Engineer: The target is a STAS domain-containing protein from Streptomyces: MKDDRQSRPTDIPPGMTVLRLRGDLDFEDATSMAEAVRGALGENPSVLAVDVSSVTFADSSMLRVLVETQQHMEDRAGVMVLVGPITPPMRRLLEITATDQLFTIAEDMSQATTVRWPRGAPEDQHRER

The starting binder is a nanobody: DVQLVESGGGLVNPGGSLRLSCAASGRTFSDYAMGWFRQAPGKEREFVVAISWDGRTDDAVSLEGRFTISRDNAKNTVYLQINSLRPEDTAVYYCASPASKNIVFYNLNLGAAYWGQGTLVTVSS

Backbone model:
Amino acid sequence: MKDDRQSRPTDIPPGMTVLRLRGDLDFEDATSMAEAVRGALGENPSVLAVDVSSVTFADSSMLRVLVETQQHMEDRAGVMVLVGPITPPMRRLLEITATDQLFTIAEDMSQATTVRWPRGAPEDQHRER
Amino acid sequence: DVQLVESGGGLVNPGGSLRLSCAASGRTFSDYAMGWFRQAPGKEREFVVAISWDGRTDDAVSLEGRFTISRDNAKNTVYLQINSLRPEDTAVYYCASPASKNIVFYNLNLGAAYWGQGTLVTVSS
């Protein structure tokens, strides 16, 4: 019983939810992606790790979902982290759309689970009125 | 149409072991993640363990490694080995699978679209 192959090499810390993506993601996956994001946000995570290391293509509809998801995490004082290694096609997409500096990116899942990621901006910067 | 059928539940003594099976039909399950959830009387359904298309597994930390998932893709079957059974493990156990092969969750209720009808495990107290 235990563990000859270890199912625990990725110890997910409390407050982290992991969403793992793979393959070619396009508008046909948008409904499934939106449902997955809604479910992940329902877990009320402080960190949402989105593992893109197996993604070979993503179109603008998928990038829009990721940007919106990051905004939702920031609105609740959390953070979304993209987890690499970022594939060359994905890296080029982030560069072409100028979103490579928008996302917080971990080099791999090990970094994602061990680093303390800064939380998003407080929702109360609605100004000091 | 996708069907998931669990089997192997029953009455067991504390400290015992049990192996549940989930036979899947209606898709090529080698491309999909599979998982097990359970629901004890009066409680919400909770995640137990999952296995992705590439064989990586994830289990609920609170279960202390007593639950092991495996898959036999040639038979479209997923197994749950439960060891060191305790009375609090009494629950209906559900097999689940996501709608998408491209989006995988370590917690399958986040994307699970297909559920079996469940198999009851009762651990005597």

How does it sit?

Analyst: It has no reliably predicted position on the target. All structures and outcomes here come from computation, not laboratory measurement. Numbering runs sequentially along each chain, without an antibody scheme.

Engineer: What happens with binder edits Thr57 to Ile and Asp58 to Asn in CDR2, plus Leu110 to Thr in CDR3?

Analyst: The modelled interaction gets stronger, and this mutant becomes the template, the best design so far. Ile57 and Asn58 brush the target's loop around Pro9, while Thr110 rests on target Gly39 and hydrogen-bonds to Glu43. No single edit can take the credit.

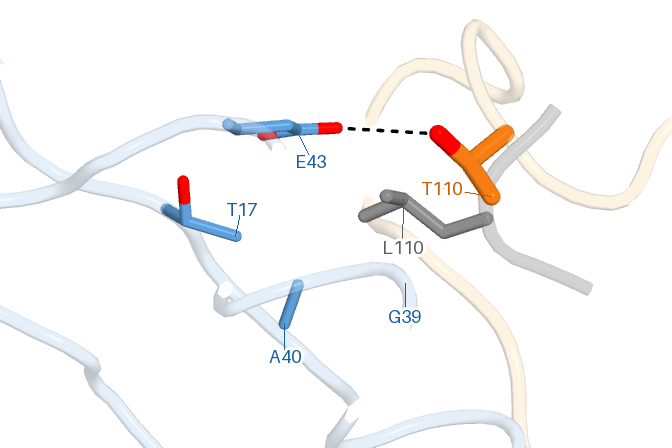
Leu110 to Thr near target Gly39 and Glu43, with the old side chain gray, the new one orange and target residues blue. These views use one predicted model apiece and draw its polar contacts as dashes; only those that persist from model to model count as bonds in the text.

Engineer: Ser52 in CDR2 hydrogen-bonds to target Arg20. What about Ser52 to Asp?

Analyst: The predicted effect is positive, and the edit is kept. Asp52 lies against Arg20 and forms a salt bridge. Pairing opposite charges probably outweighs the loss of binder Thr110's hydrogen bond.

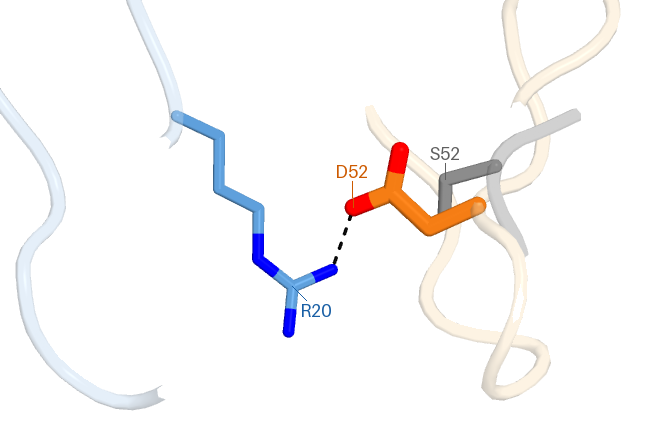
Ser52 to Asp beside target Arg20.

Engineer: And Asp31 to Thr, where CDR1 makes a backbone hydrogen bond to target Arg22?

Analyst: The prediction is essentially unchanged, so Asp31 stays. The pose shifts but the bond survives, presumably because it needs no particular side chain.

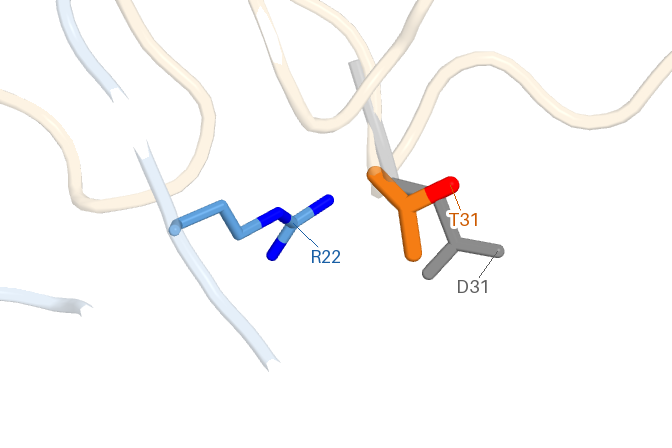
Asp31 to Thr beside target Arg22.

Engineer: Binder Ile57 now leans on target Ser7 and Pro9. What does Ile57 to Thr do?

Analyst: It is about neutral in silico, and the template stands. Thr57 only grazes target Arg8, Pro9 and Thr10, suggesting that isoleucine's packing adds little.

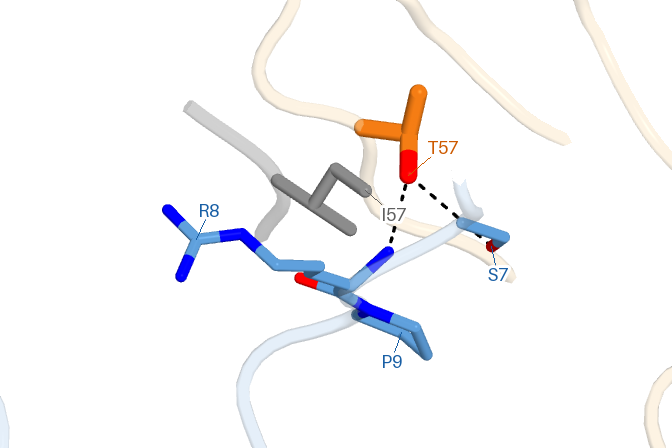
Ile57 to Thr near target Ser7, Arg8 and Pro9.

Engineer: Suppose Asp31 to Thr comes with Asp52 to Ser, changing the partners of target Arg22 and Arg20.

Analyst: That mutant underperforms in silico. Thr31 keeps the backbone bond, but Ser52 offers a hydrogen bond in place of the salt bridge. Since Thr31 alone is neutral, the missing charge is the likely cause.

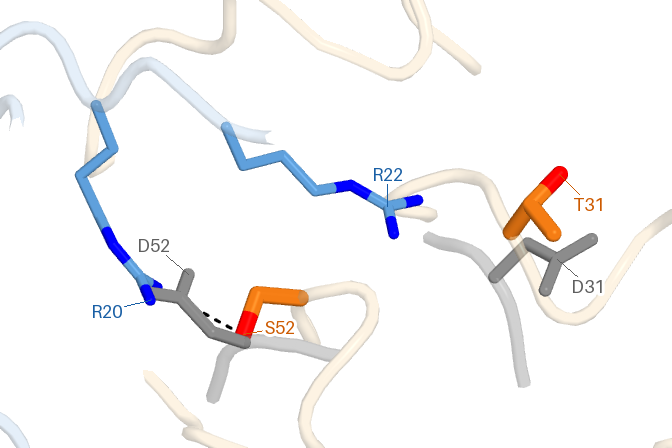
Asp52 to Ser and Asp31 to Thr with target Arg20 and Arg22.

Engineer: Take Asp31 to Thr and Asp52 to Ser again, adding Asn109 to Pro at a CDR3 position without lasting target contact.

Analyst: The modelled interaction gets far weaker. The shared edits behave as before, binder Asn102 gains a hydrogen bond to target Asp29, and Pro109 finds no stable partner. Contacts don't explain the further drop; proline may restrict the loop's shape.

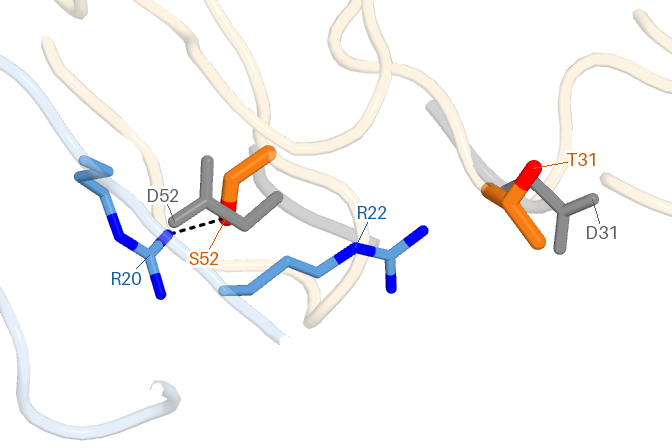
Target Arg20 and Arg22 with the edits Asp52 to Ser and Asp31 to Thr.

Engineer: Asn102 in CDR3 lies against target Arg22, and their backbones hydrogen-bond. How does Asn102 to Gly fare?

Analyst: It is expected to reduce affinity sharply. Gly102 merely skims target Leu19 to Leu21, and the binder shifts, its Ile103 leaving target Leu21 and Asp29 for Ala36. Glycine's flexibility may loosen the backbone pairing.

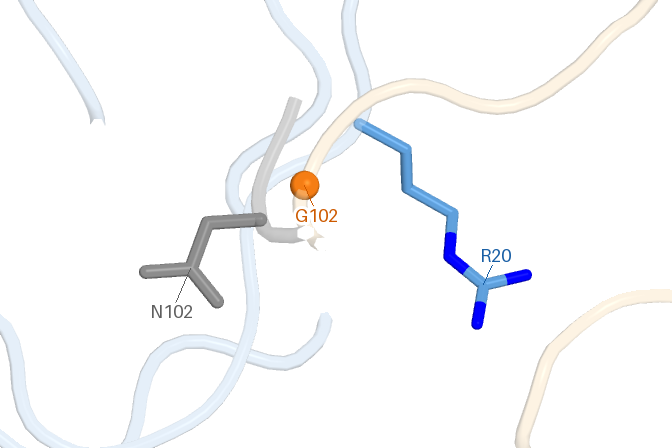
Asn102 to Gly near target Arg20, with the old binder laid onto the new pose.

Engineer: Leu108 in CDR3 nestles against target Thr17, Ala40 and Glu43. What about Leu108 to Tyr?

Analyst: The predicted effect is negative. Tyr108 hardly reaches Glu43, the pose moves, and binder Phe105 loses target Thr17. The ring may fit poorly where strand and helix meet.

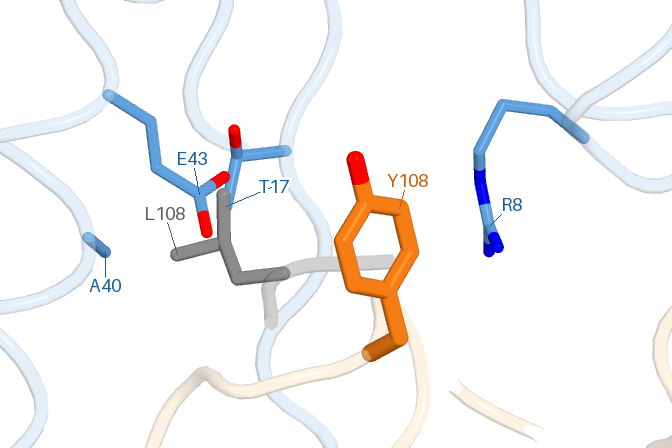
Leu108 to Tyr among target Arg8, Thr17, Ala40 and Glu43.

Engineer: And Leu108 to Gly at that spot, with Asp31 to His beside target Arg22?

Analyst: This also underperforms in silico. His31 retains the backbone bond, but Gly108 only brushes Glu43, and in the shifted pose binder Phe105 loses target Thr17 and Leu19. Leucine's size plausibly suits this spot, although histidine's effect isn't separated.

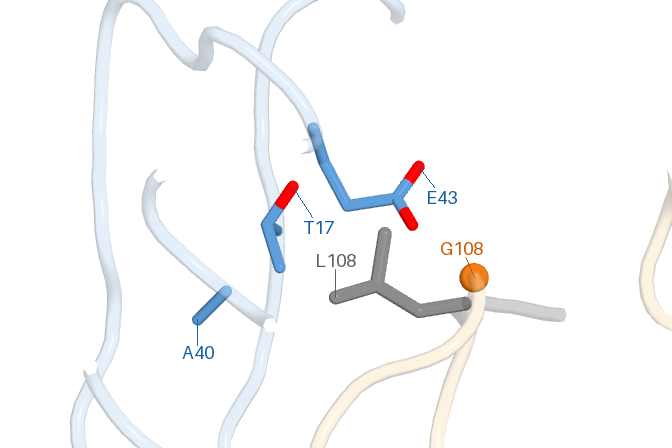
Leu108 to Gly near target Thr17, Ala40 and Glu43.

Engineer: Val104 in CDR3 pairs backbones with target Arg20. What follows from Val104 to Phe?

Analyst: The mutant outperforms the template in silico and replaces it. Phe104 preserves the pairing and also presses against Arg20. An aromatic ring offers arginine a broad surface, which probably explains the gain.

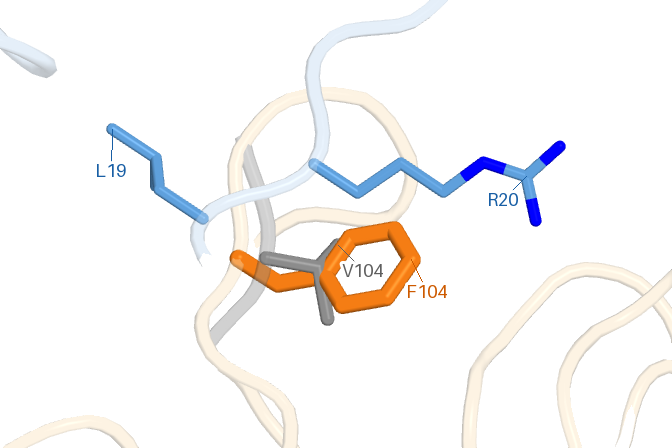
Val104 to Phe beside target Leu19 and Arg20.

Engineer: On this template, what does Asp52 to Ser do alone, at the salt bridge to target Arg20?

Analyst: The modelled interaction gets weaker. Ser52 makes just a hydrogen bond, and binder Ile103 loses target Asp29. Again, Arg20 appears to prefer a charged partner.

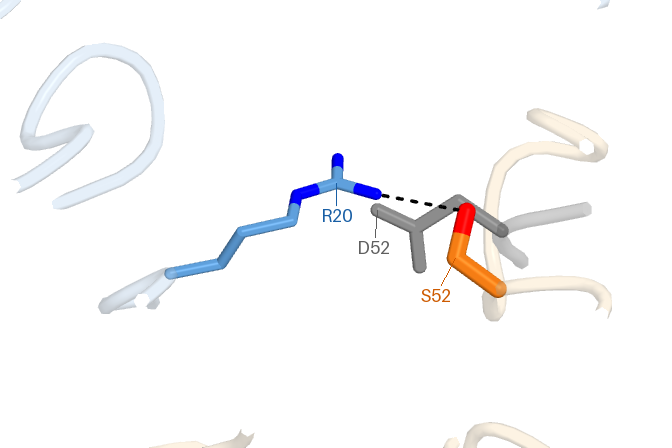
Asp52 to Ser beside target Arg20.

Engineer: Binder Asp54 salt-bridges target Arg20. Asp59 pairs backbones with target Thr10 and Ile12, close to Asp11. Tyr106 pairs with target Val18's backbone, hydrogen-bonds to Arg20 and rests on both. What about Asp54 to Lys, Asp59 to Ser and Tyr106 to Asn?

Analyst: The predicted effect is strongly negative. Lys54 grazes target Ser54, Ser59 grazes target Ile12, and Asn106 holds nothing consistently. Losing a charge pair, backbone bonds and ring packing could each contribute.

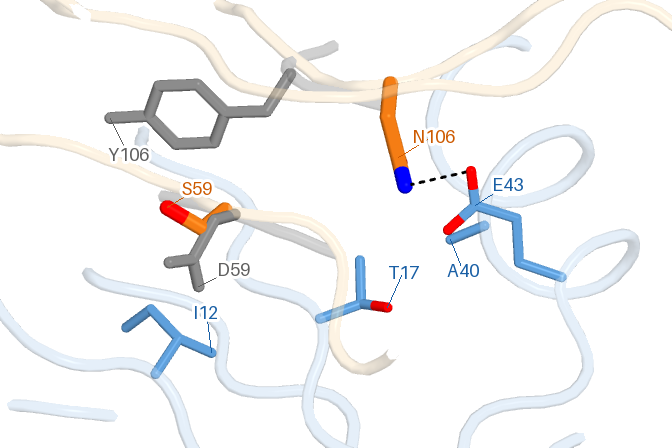
Tyr106 to Asn and Asp59 to Ser with target Ile12, Thr17, Ala40 and Glu43, the old binder overlaid on the new pose.

Engineer: Consider Tyr106 to Phe at that same strand, with Ile57 to Arg. Ile57 currently touches target Pro9 and pairs backbones with Thr10.

Analyst: Together they are expected to reduce affinity. Both new residues keep the packing but lose the hydrogen bonds, and binder Asp54's salt bridge disappears. Tyrosine's hydroxyl may matter, or the added positive charge may be unwelcome on this arginine-rich surface.

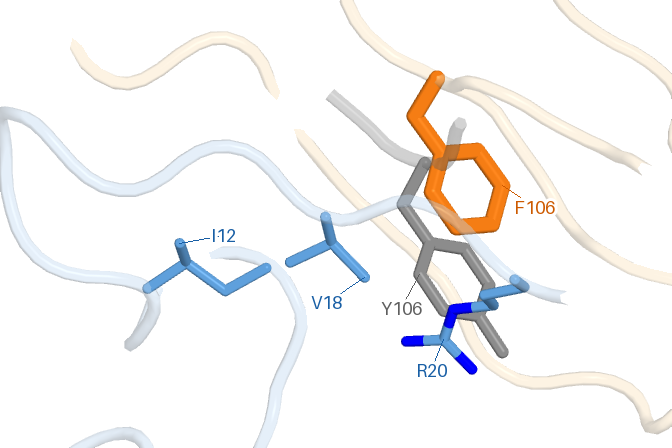
Tyr106 to Phe near target Ile12, Val18 and Arg20.

Engineer: Binder Thr110 hydrogen-bonds to target Glu43 in this template. What if Thr110 to Leu joins Asp31 to Thr and Asp52 to Ser, at the target's arginines?

Analyst: That mutant underperforms badly in silico. Thr31 keeps its bond, Ser52 scarcely meets Arg20, and Leu110 touches Glu43 without hydrogen bonding. The drop exceeds that for Ser52 alone, hinting that position 110 prefers a small polar residue, though that edit isn't isolated.

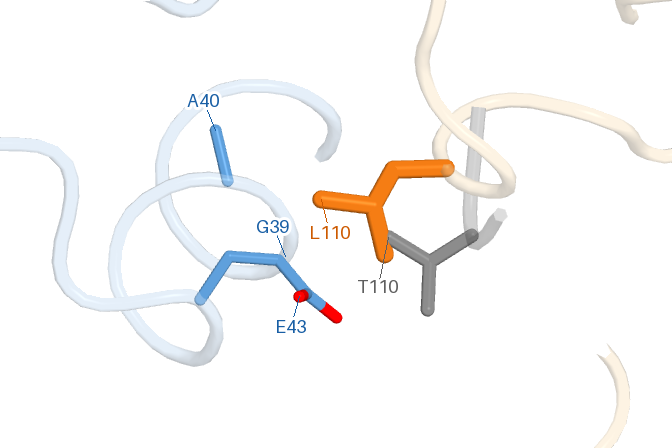
Thr110 to Leu near target Gly39, Ala40 and Glu43.

Engineer: Binder Asn58 rests on target Ile12, and binder Ile103 on target Leu21, Leu25, Asp29 and Met33. How about Asn58 to Glu with Ile103 to Val?

Analyst: The pair is expected to enhance affinity, and both enter the template. Glu58 salt-bridges target Arg20, while Val103 trades Leu25 for Ser32. The pose shifts: binder Trp53 reaches Leu21 and Asn102 bonds to Asp29, but Asp52 and Phe104 stop packing against Arg20. The extra charge pair, the reseated loop or both could be responsible.

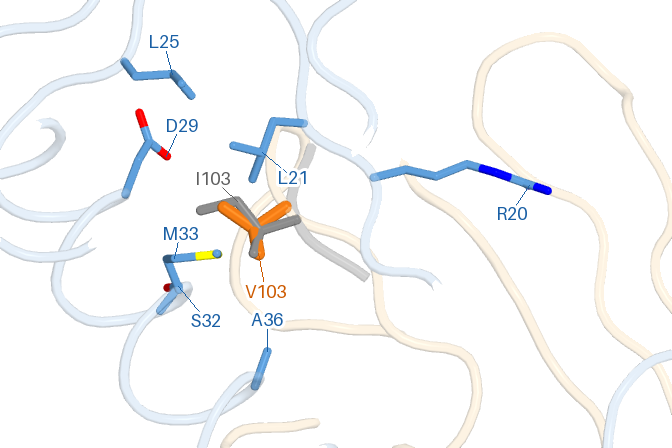
Ile103 to Val among target Leu21, Leu25, Asp29, Ser32 and Met33.

Engineer: Phe105 in CDR3 covers target Thr17, Leu19, Gly39, Ala40 and Glu43. What does Phe105 to Gly do?

Analyst: The modelled interaction gets much weaker. Gly105 only skims target Val18 and Leu19, and the binder moves. The ring probably fills a space between strand and helix that glycine leaves empty.

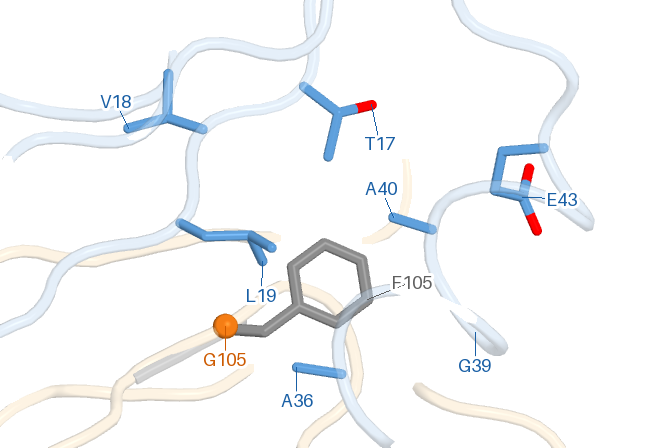
Phe105 to Gly among target Thr17, Leu19, Gly39, Ala40 and Glu43.

Engineer: And Asp52 to Ser with Asn102 to Asp? Asp52 bridges to target Arg20, while Asn102 touches target Leu25 and bonds to Arg22 and Asp29.

Analyst: The predicted effect is large and negative, leaving no dependable pose from which to read contacts. Repulsion between Asp102 and target Asp29 might compound the loss of Asp52's charge.

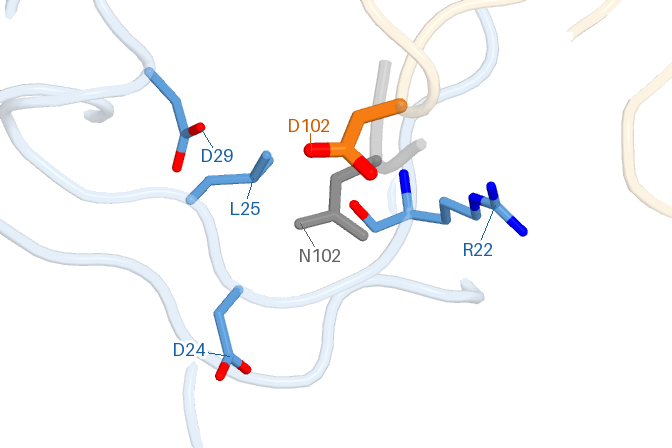
Asn102 to Asp near target Arg22, Asp24, Leu25 and Asp29.

Engineer: Which design comes out best overall?

Analyst: The template carrying Asp52, Ile57, Glu58, Val103, Phe104 and Thr110, which far outperforms the start in silico and has a confidently predicted interface: DVQLVESGGGLVNPGGSLRLSCAASGRTFSDYAMGWFRQAPGKEREFVVAIDWDGRIEDAVSLEGRFTISRDNAKNTVYLQINSLRPEDTAVYYCASPASKNVFFYNLNTGAAYWGQGTLVTVSS

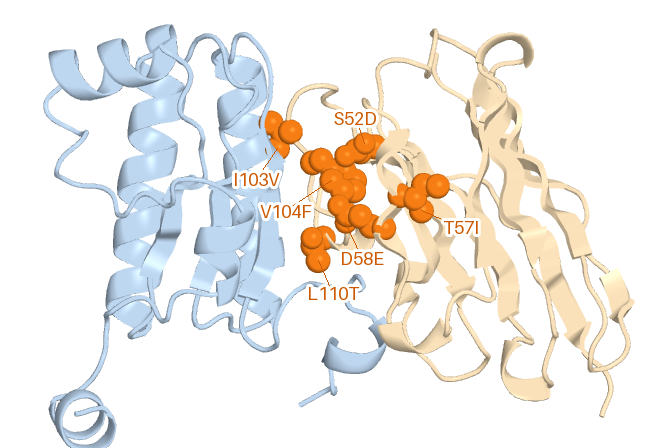
The final complex, with the target pale blue, the binder pale orange and side chains that differ from the start as orange spheres.

Engineer: What does this target want from a binder?

Analyst: The predictions favor acidic side chains at binder positions 52 and 58, facing target Arg20, with the clearest evidence for Asp52. They favor CDR3 running along the target's strand, with Asn102 and aromatic Phe104 pairing backbones with Arg22 and Arg20. Between strand and helix, they favor an aliphatic residue at 103 and a large hydrophobic ring at 105.

On less direct evidence, they support keeping binder Asp59 by target Thr10, Thr110 by Gly39, and Tyr106, which ends up against target Arg8, Pro9 and Glu43. Leu108 fares better than its replacements, though it isn't among the final contacts. Positions 31 and 57 tolerate threonine.

The predictions argue against serine at 52, glycine at 102 or 105, tyrosine at 108, proline at 109 and, more tentatively, an acid facing target Asp29.